Shaping a nanobody against a bacterial FMN-binding protein

The surface this nanobody covers consists of two helices and a short strand, where aromatic and aliphatic side chains lie among acidic ones. It belongs to a bacterial pyridoxamine 5'-phosphate oxidase-related FMN-binding protein.

Target sequence: MIPKEILHAWQEREKAVVLTTVSSEGMPNSIWATCADIYDEKTVVVADNYFNKTKQNIQNGTLASVLFLTKQRKSYQFKGTVSYHTEGPYFDFMKAFNPAQLPGHGALAIHVQEAYSGADKLI

Starting nanobody: QLQLVESGGGLVQAGGSMRLSCAASGTIPIYEMGWHRQAPGKQRELVAKIYPVIPSYDDSVKGRFTISRDNTKNTVYLQMNSLKVEDTAVYYCAAKPNKYSPELYWGQGTQVTVSS

The binder's CDR1 and CDR3 loops meet the target around F93, A96 and F97, while CDR2 covers the target's D37 to D40 strand and reaches its L7. Numbering is sequential along each chain, with no antibody scheme applied. All structures and outcomes here come from computation, not measurement.

Design 1. We change I to L at position 30 in CDR1 and K to I at position 99 in CDR3. I30 has no lasting contact, while K99 lies against target F97, near R13, and shares a backbone hydrogen bond with A96. The prediction is a regression from the baseline, our starting sequence. The binder can no longer be placed reliably, and neither change can be blamed alone.

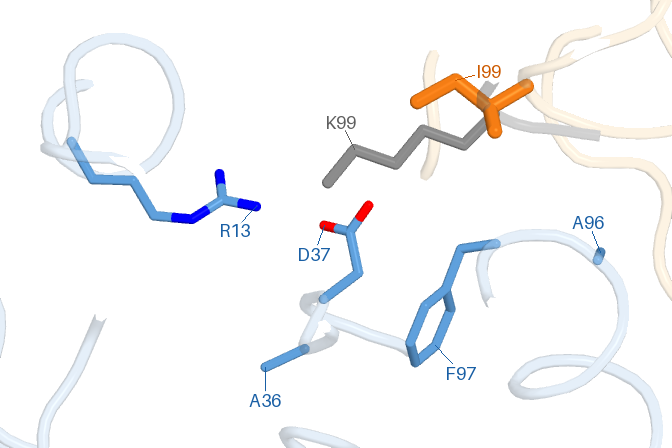
K to I at position 99 near target R13, A96 and F97, with the old side chain gray, the new one orange and target residues blue. Dashes in these pictures mark polar contacts in a single prediction; the text counts only contacts that most of the models share.

Design 2. The change is S to N at position 56, a CDR2 site with no consistent target contact. The computed verdict is neutral. Asparagine finds no partner either, so the baseline stays.

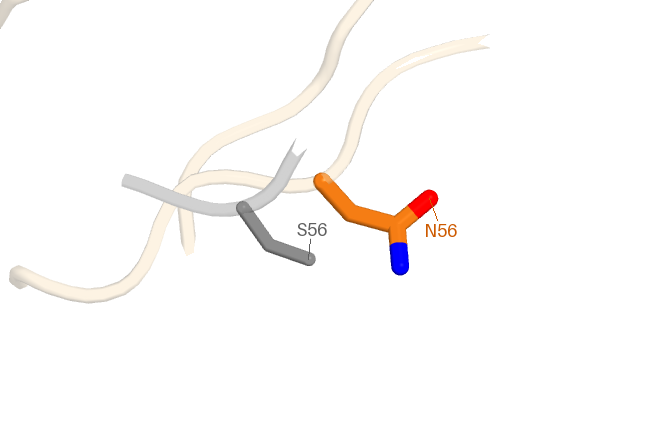
S to N at position 56, with no target residue near enough to draw.

Design 3. We change Y to V at position 51 in CDR2, where tyrosine rests against target D37 and hydrogen-bonds to it. One would expect this variant to bind more tightly, and it becomes the baseline. Valine makes no stable contact, and binder Y31 and V53 let go of target A96 and D40, respectively. These losses do not explain the gain, though removing a bulky ring may relieve crowding.

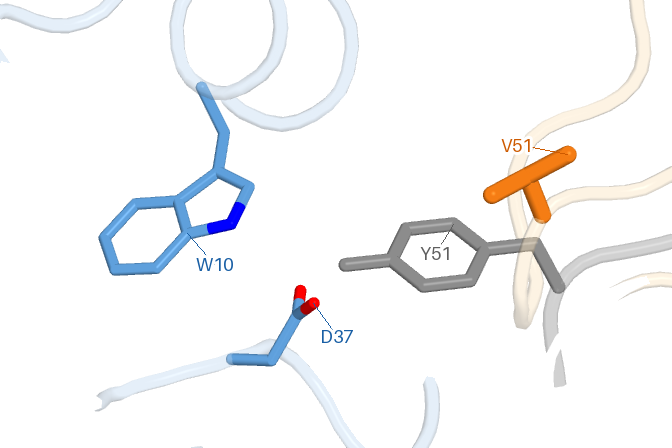
Y to V at position 51, beside target W10 and D37.

Design 4. Two CDR2 changes come together: P to T at position 52 and S to N at position 56. Proline touches target F93, and serine has no regular partner. The predicted outcome is a much more stable complex, and both are carried forward. T52 keeps the F93 contact and hydrogen-bonds to the backbone of target I38, which proline's side chain cannot do. N56 now hydrogen-bonds to target Q11. Both bonds plausibly help, since N56 was neutral only in a different loop context.

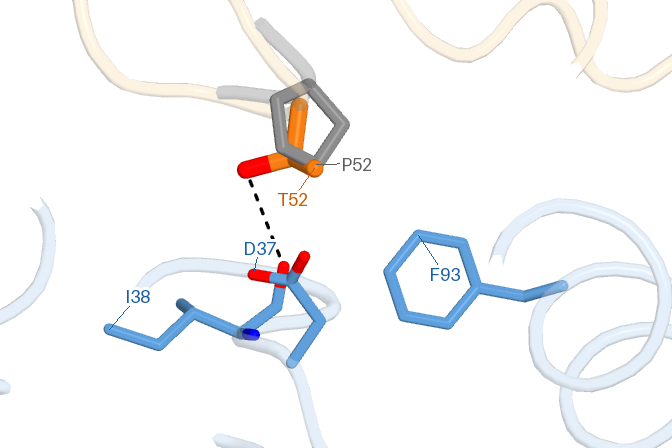
P to T at position 52, with target D37, I38 and F93.

Design 5. We change Y to N at position 100 in CDR3, where the ring leans on target P99. The predicted verdict is a roughly equivalent binder, and tyrosine stays. Asparagine only grazes target F97, N98 and P99, suggesting that the ring contributes little.

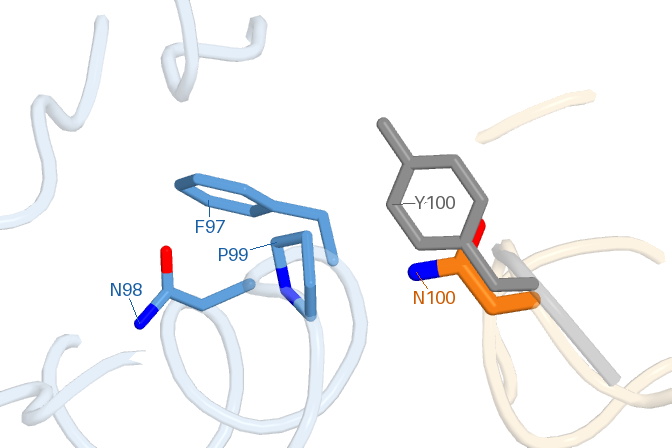
Y to N at position 100, near target F97, N98 and P99.

Design 6. We change P to Y at position 55 in CDR2 and P to V at position 97 in CDR3. These prolines just brush target H8 and A96, respectively. The prediction is a large regression from the baseline. Both replacements remain marginal contacts. Binder Y31 trades packing against target D37 for F93 and A96, T52 gains target Y39, and I54 loses target L7. Losing proline's rigidity may unsettle a loop.

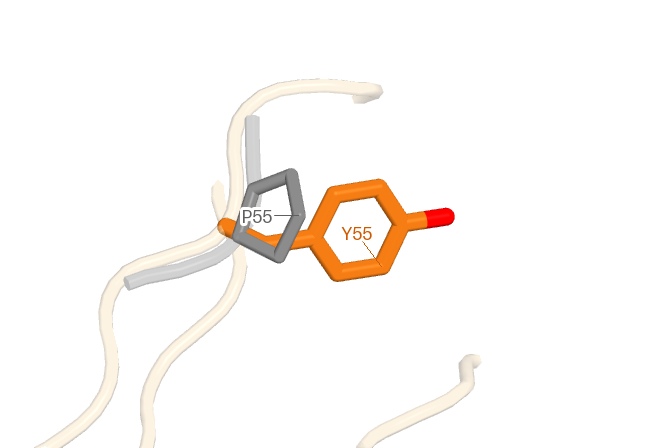
P to Y at position 55, with no target residue within drawing range.

Design 7. We change P to T at position 29 in CDR1 and P to L at position 97. The first proline sits against target D92, and the second skims target A96. The computed verdict is a gain, giving a new baseline. The new residues touch the same partners, while binder Y31 shifts its packing from target D37 to F93 and A96, and T52 gains target Y39. Better seating is possible, but design 6 shows the same shifts, so they cannot be the whole explanation.

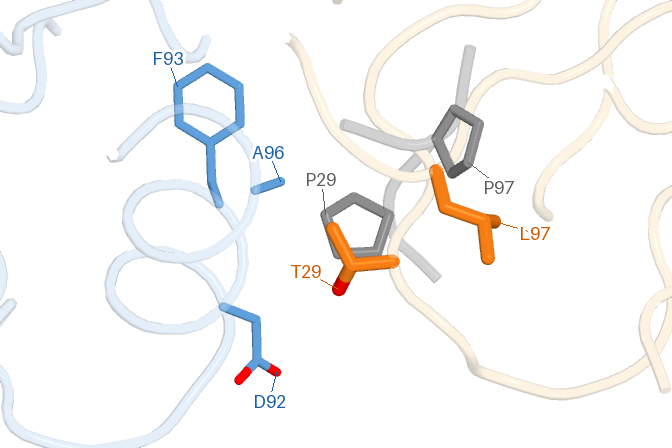
P to T at position 29 and P to L at position 97, with target D92, F93 and A96.

Design 8. The change is Y to P at position 100, replacing the ring that meets target P99. One would expect far weaker binding than the baseline's. Proline keeps that contact, and binder K99 even gains a salt bridge to target D37, so the contacts do not account for the result. Since asparagine was tolerated, proline's backbone restriction is a likely cause.

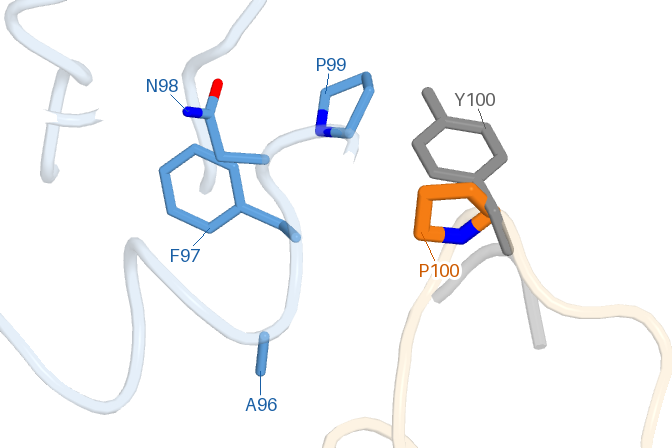
Y to P at position 100, beside target A96 through P99.

Design 9. We change T to N at position 29, where threonine rests on target D92. The modelled outcome is a less stable complex. Asparagine retains that contact and adds a hydrogen bond to the D92 backbone. The bond may not repay the cost of stripping water from an amide.

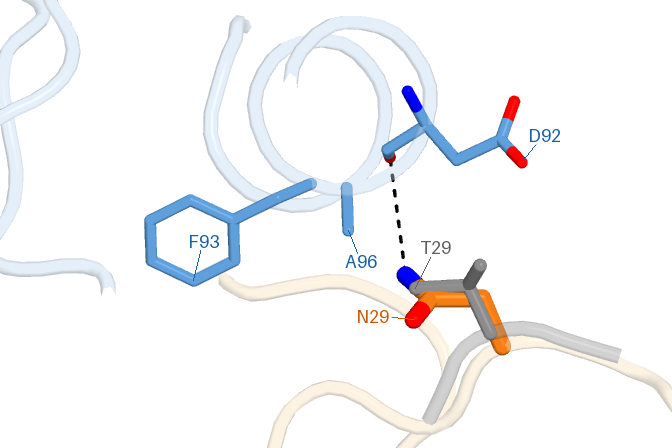
T to N at position 29, with target D92, F93 and A96.

Design 10. We change Y to L at position 31 in CDR1 and K to F at position 99. In the baseline, Y31 hydrogen-bonds to target D37 and nestles against F93, A96 and F97, while binder K99 holds target A96 and F97. The predicted verdict is a severely impaired binder, with no dependable placement. Removing the like charge near target R13 looks attractive, but any benefit seems outweighed in this pair.

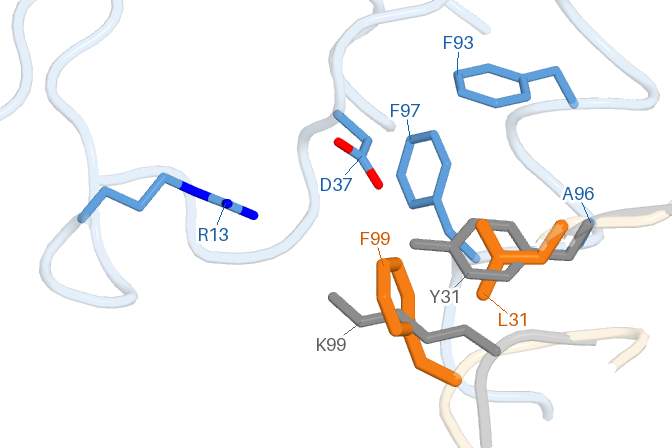
Y to L at position 31 and K to F at position 99, among target R13, D37, F93, A96 and F97.

Design 11. We change Y to R at position 31 alone, replacing the ring that links target D37 with F93, A96 and F97. The prediction is a large regression, and no convincing bound arrangement emerges. Arginine could in principle pair with aspartate, but it probably suits the nonpolar patch poorly.

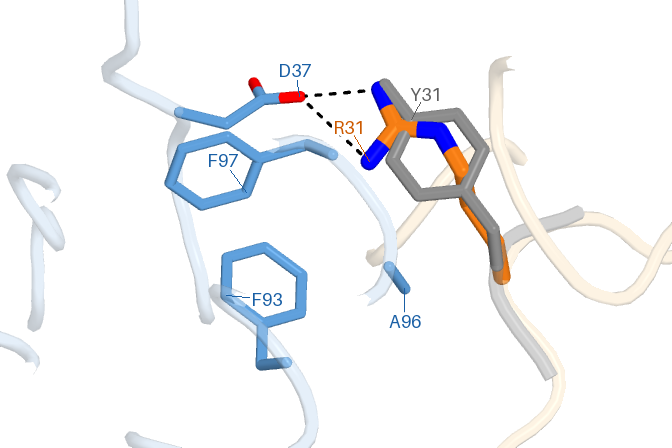
Y to R at position 31, with target D37, F93, A96 and F97.

Design 12. We change Y to W at position 31 and I to Q at position 54 in CDR2. Tyrosine has the contacts just described, and isoleucine fits against target L7, W10, Q11 and I38. The computed verdict is a heavy loss. Tryptophan covers the same patch but lacks the hydrogen bond to target D37. Glutamine bonds to D37 but leaves target L7 and W10, and binder T52 gains a bond to the target's Y39 backbone. The lost hydroxyl, the lost hydrophobic contact or both could be responsible.

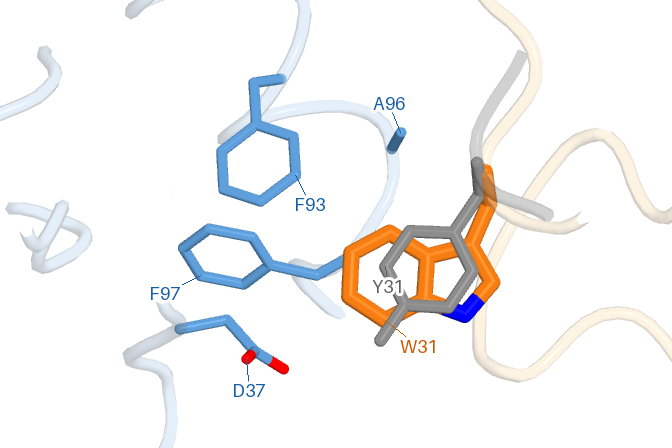
Y to W at position 31, with target D37, F93, A96 and F97.

Design 13. The change is T to S at position 29, which removes a methyl group from the residue lying on target D92. One would expect much weaker binding. Serine makes only glancing contact with target D92, F93 and A96. Together with design 9, this suggests that threonine's branched shape matters more than polarity alone.

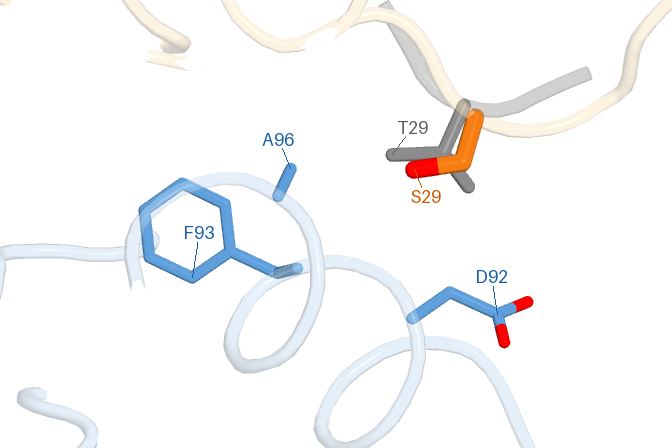
T to S at position 29, near target D92, F93 and A96.

Design 14. We change T to N at both positions 29 and 52. T29 touches target D92, while T52 bonds to the target's I38 backbone and sits against Y39 and F93. The predicted outcome is a destabilized complex. N29 keeps its partner, while N52 moves its hydrogen bond to the target's Y39 backbone and loses F93. N29 is already unfavorable alone, so the effect of N52 is uncertain.

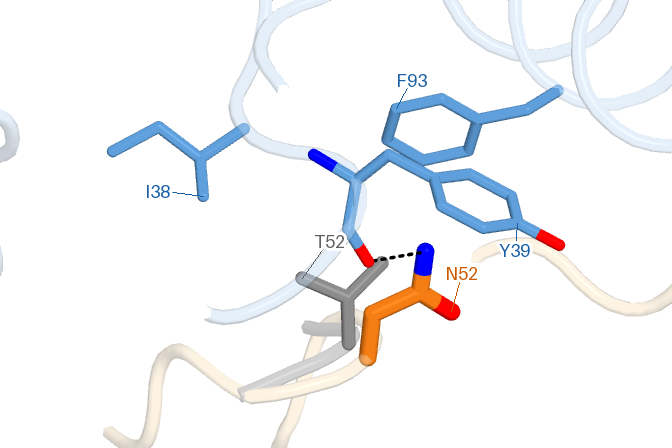
T to N at position 52, with target I38, Y39 and F93.

Design 15. We change P to S at position 55 and L to E at position 97, which lightly touch target Q11 and A96, respectively. The predicted verdict is an impaired binder. The contacts stay faint and offer no explanation, though a looser CDR2 or added negative charge near an acidic surface could contribute.

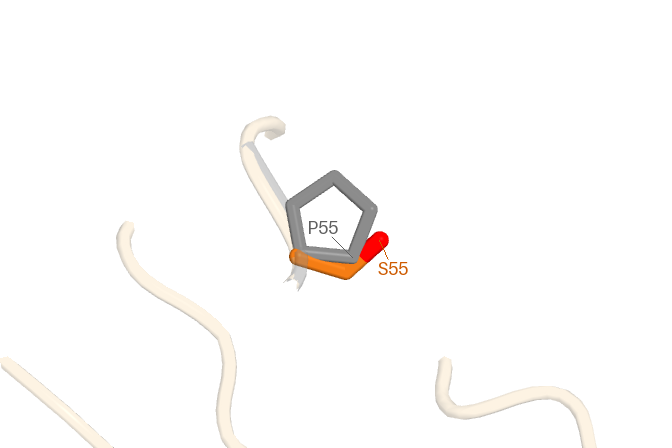
P to S at position 55, with no target residue close enough to show.

Design 16. We change T to D at position 52, where threonine engages the target's I38 backbone, Y39 and F93. The prediction is a steep regression, with no trustworthy placement. Aspartate probably pays for burying a charge beside aromatic rings, and target D37 and D40 may repel it.

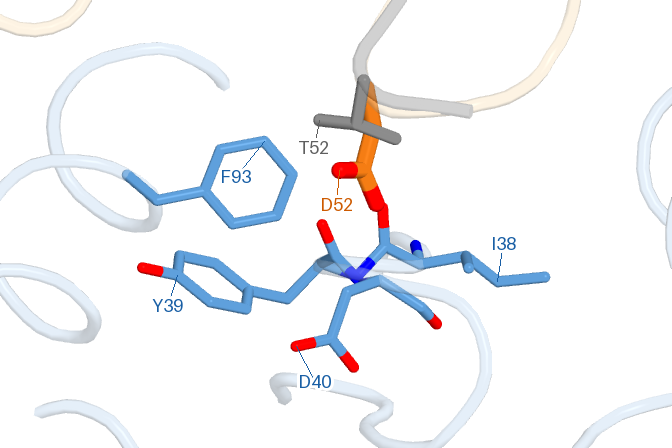
T to D at position 52, laid onto the earlier design's pose, with target I38, Y39, D40 and F93.

Design 17. We change T to F at position 29 and P to E at position 55. Threonine lies on target D92, and proline scarcely reaches target Q11. The computed verdict is a loss. Phenylalanine leaves D92 for target F93 and A96, while glutamate stays peripheral. Either the added bulk or the missing proline might be the cause.

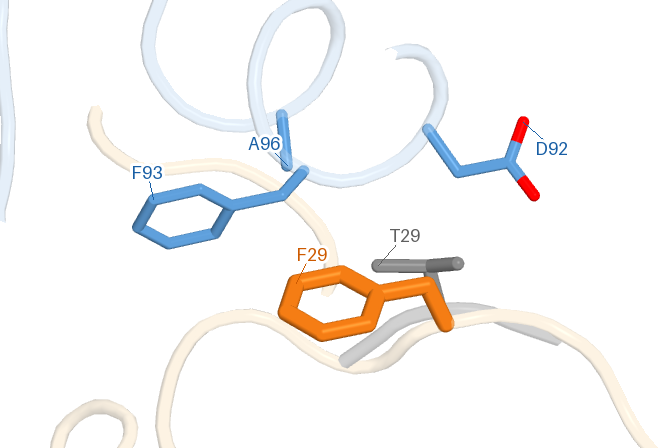
T to F at position 29, with target D92, F93 and A96.

Design 7 is the best overall, predicted to be far better than the start and modelled with a confident interface. It carries T29, V51, T52, N56 and L97.

Final sequence: QLQLVESGGGLVQAGGSMRLSCAASGTITIYEMGWHRQAPGKQRELVAKIVTVIPNYDDSVKGRFTISRDNTKNTVYLQMNSLKVEDTAVYYCAAKLNKYSPELYWGQGTQVTVSS

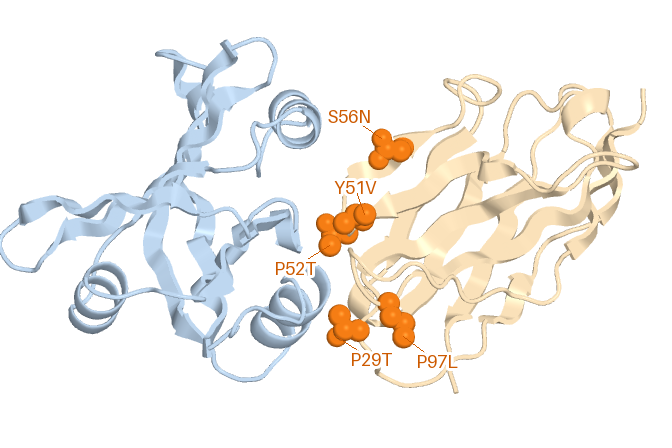
The final complex, with the target pale blue, the binder pale orange and side chains that differ from the start as orange spheres.

The predictions favor tyrosine at binder position 31, with its ring against target F93, A96 and F97 and a hydrogen bond to D37. They favor compact threonines at 29, against target D92, and at 52, bonded to the target's I38 backbone. The rest of the preferred CDR2 offers a small valine at 51, nonpolar V53 and I54 around target L7, and an amide at 56 for target Q11. Binder K99 supplies a backbone bond and packing, although it is never changed alone, and position 100 accepts tyrosine or asparagine.

The predictions argue against arginine at 31, aspartate at 52, serine or asparagine at 29, and proline at 100. Replacing binder I54, P55 or K99 also looks risky, though that evidence comes only from paired changes. On this surface, they favor side chains that fit over those that merely add a hydrogen bond or salt bridge.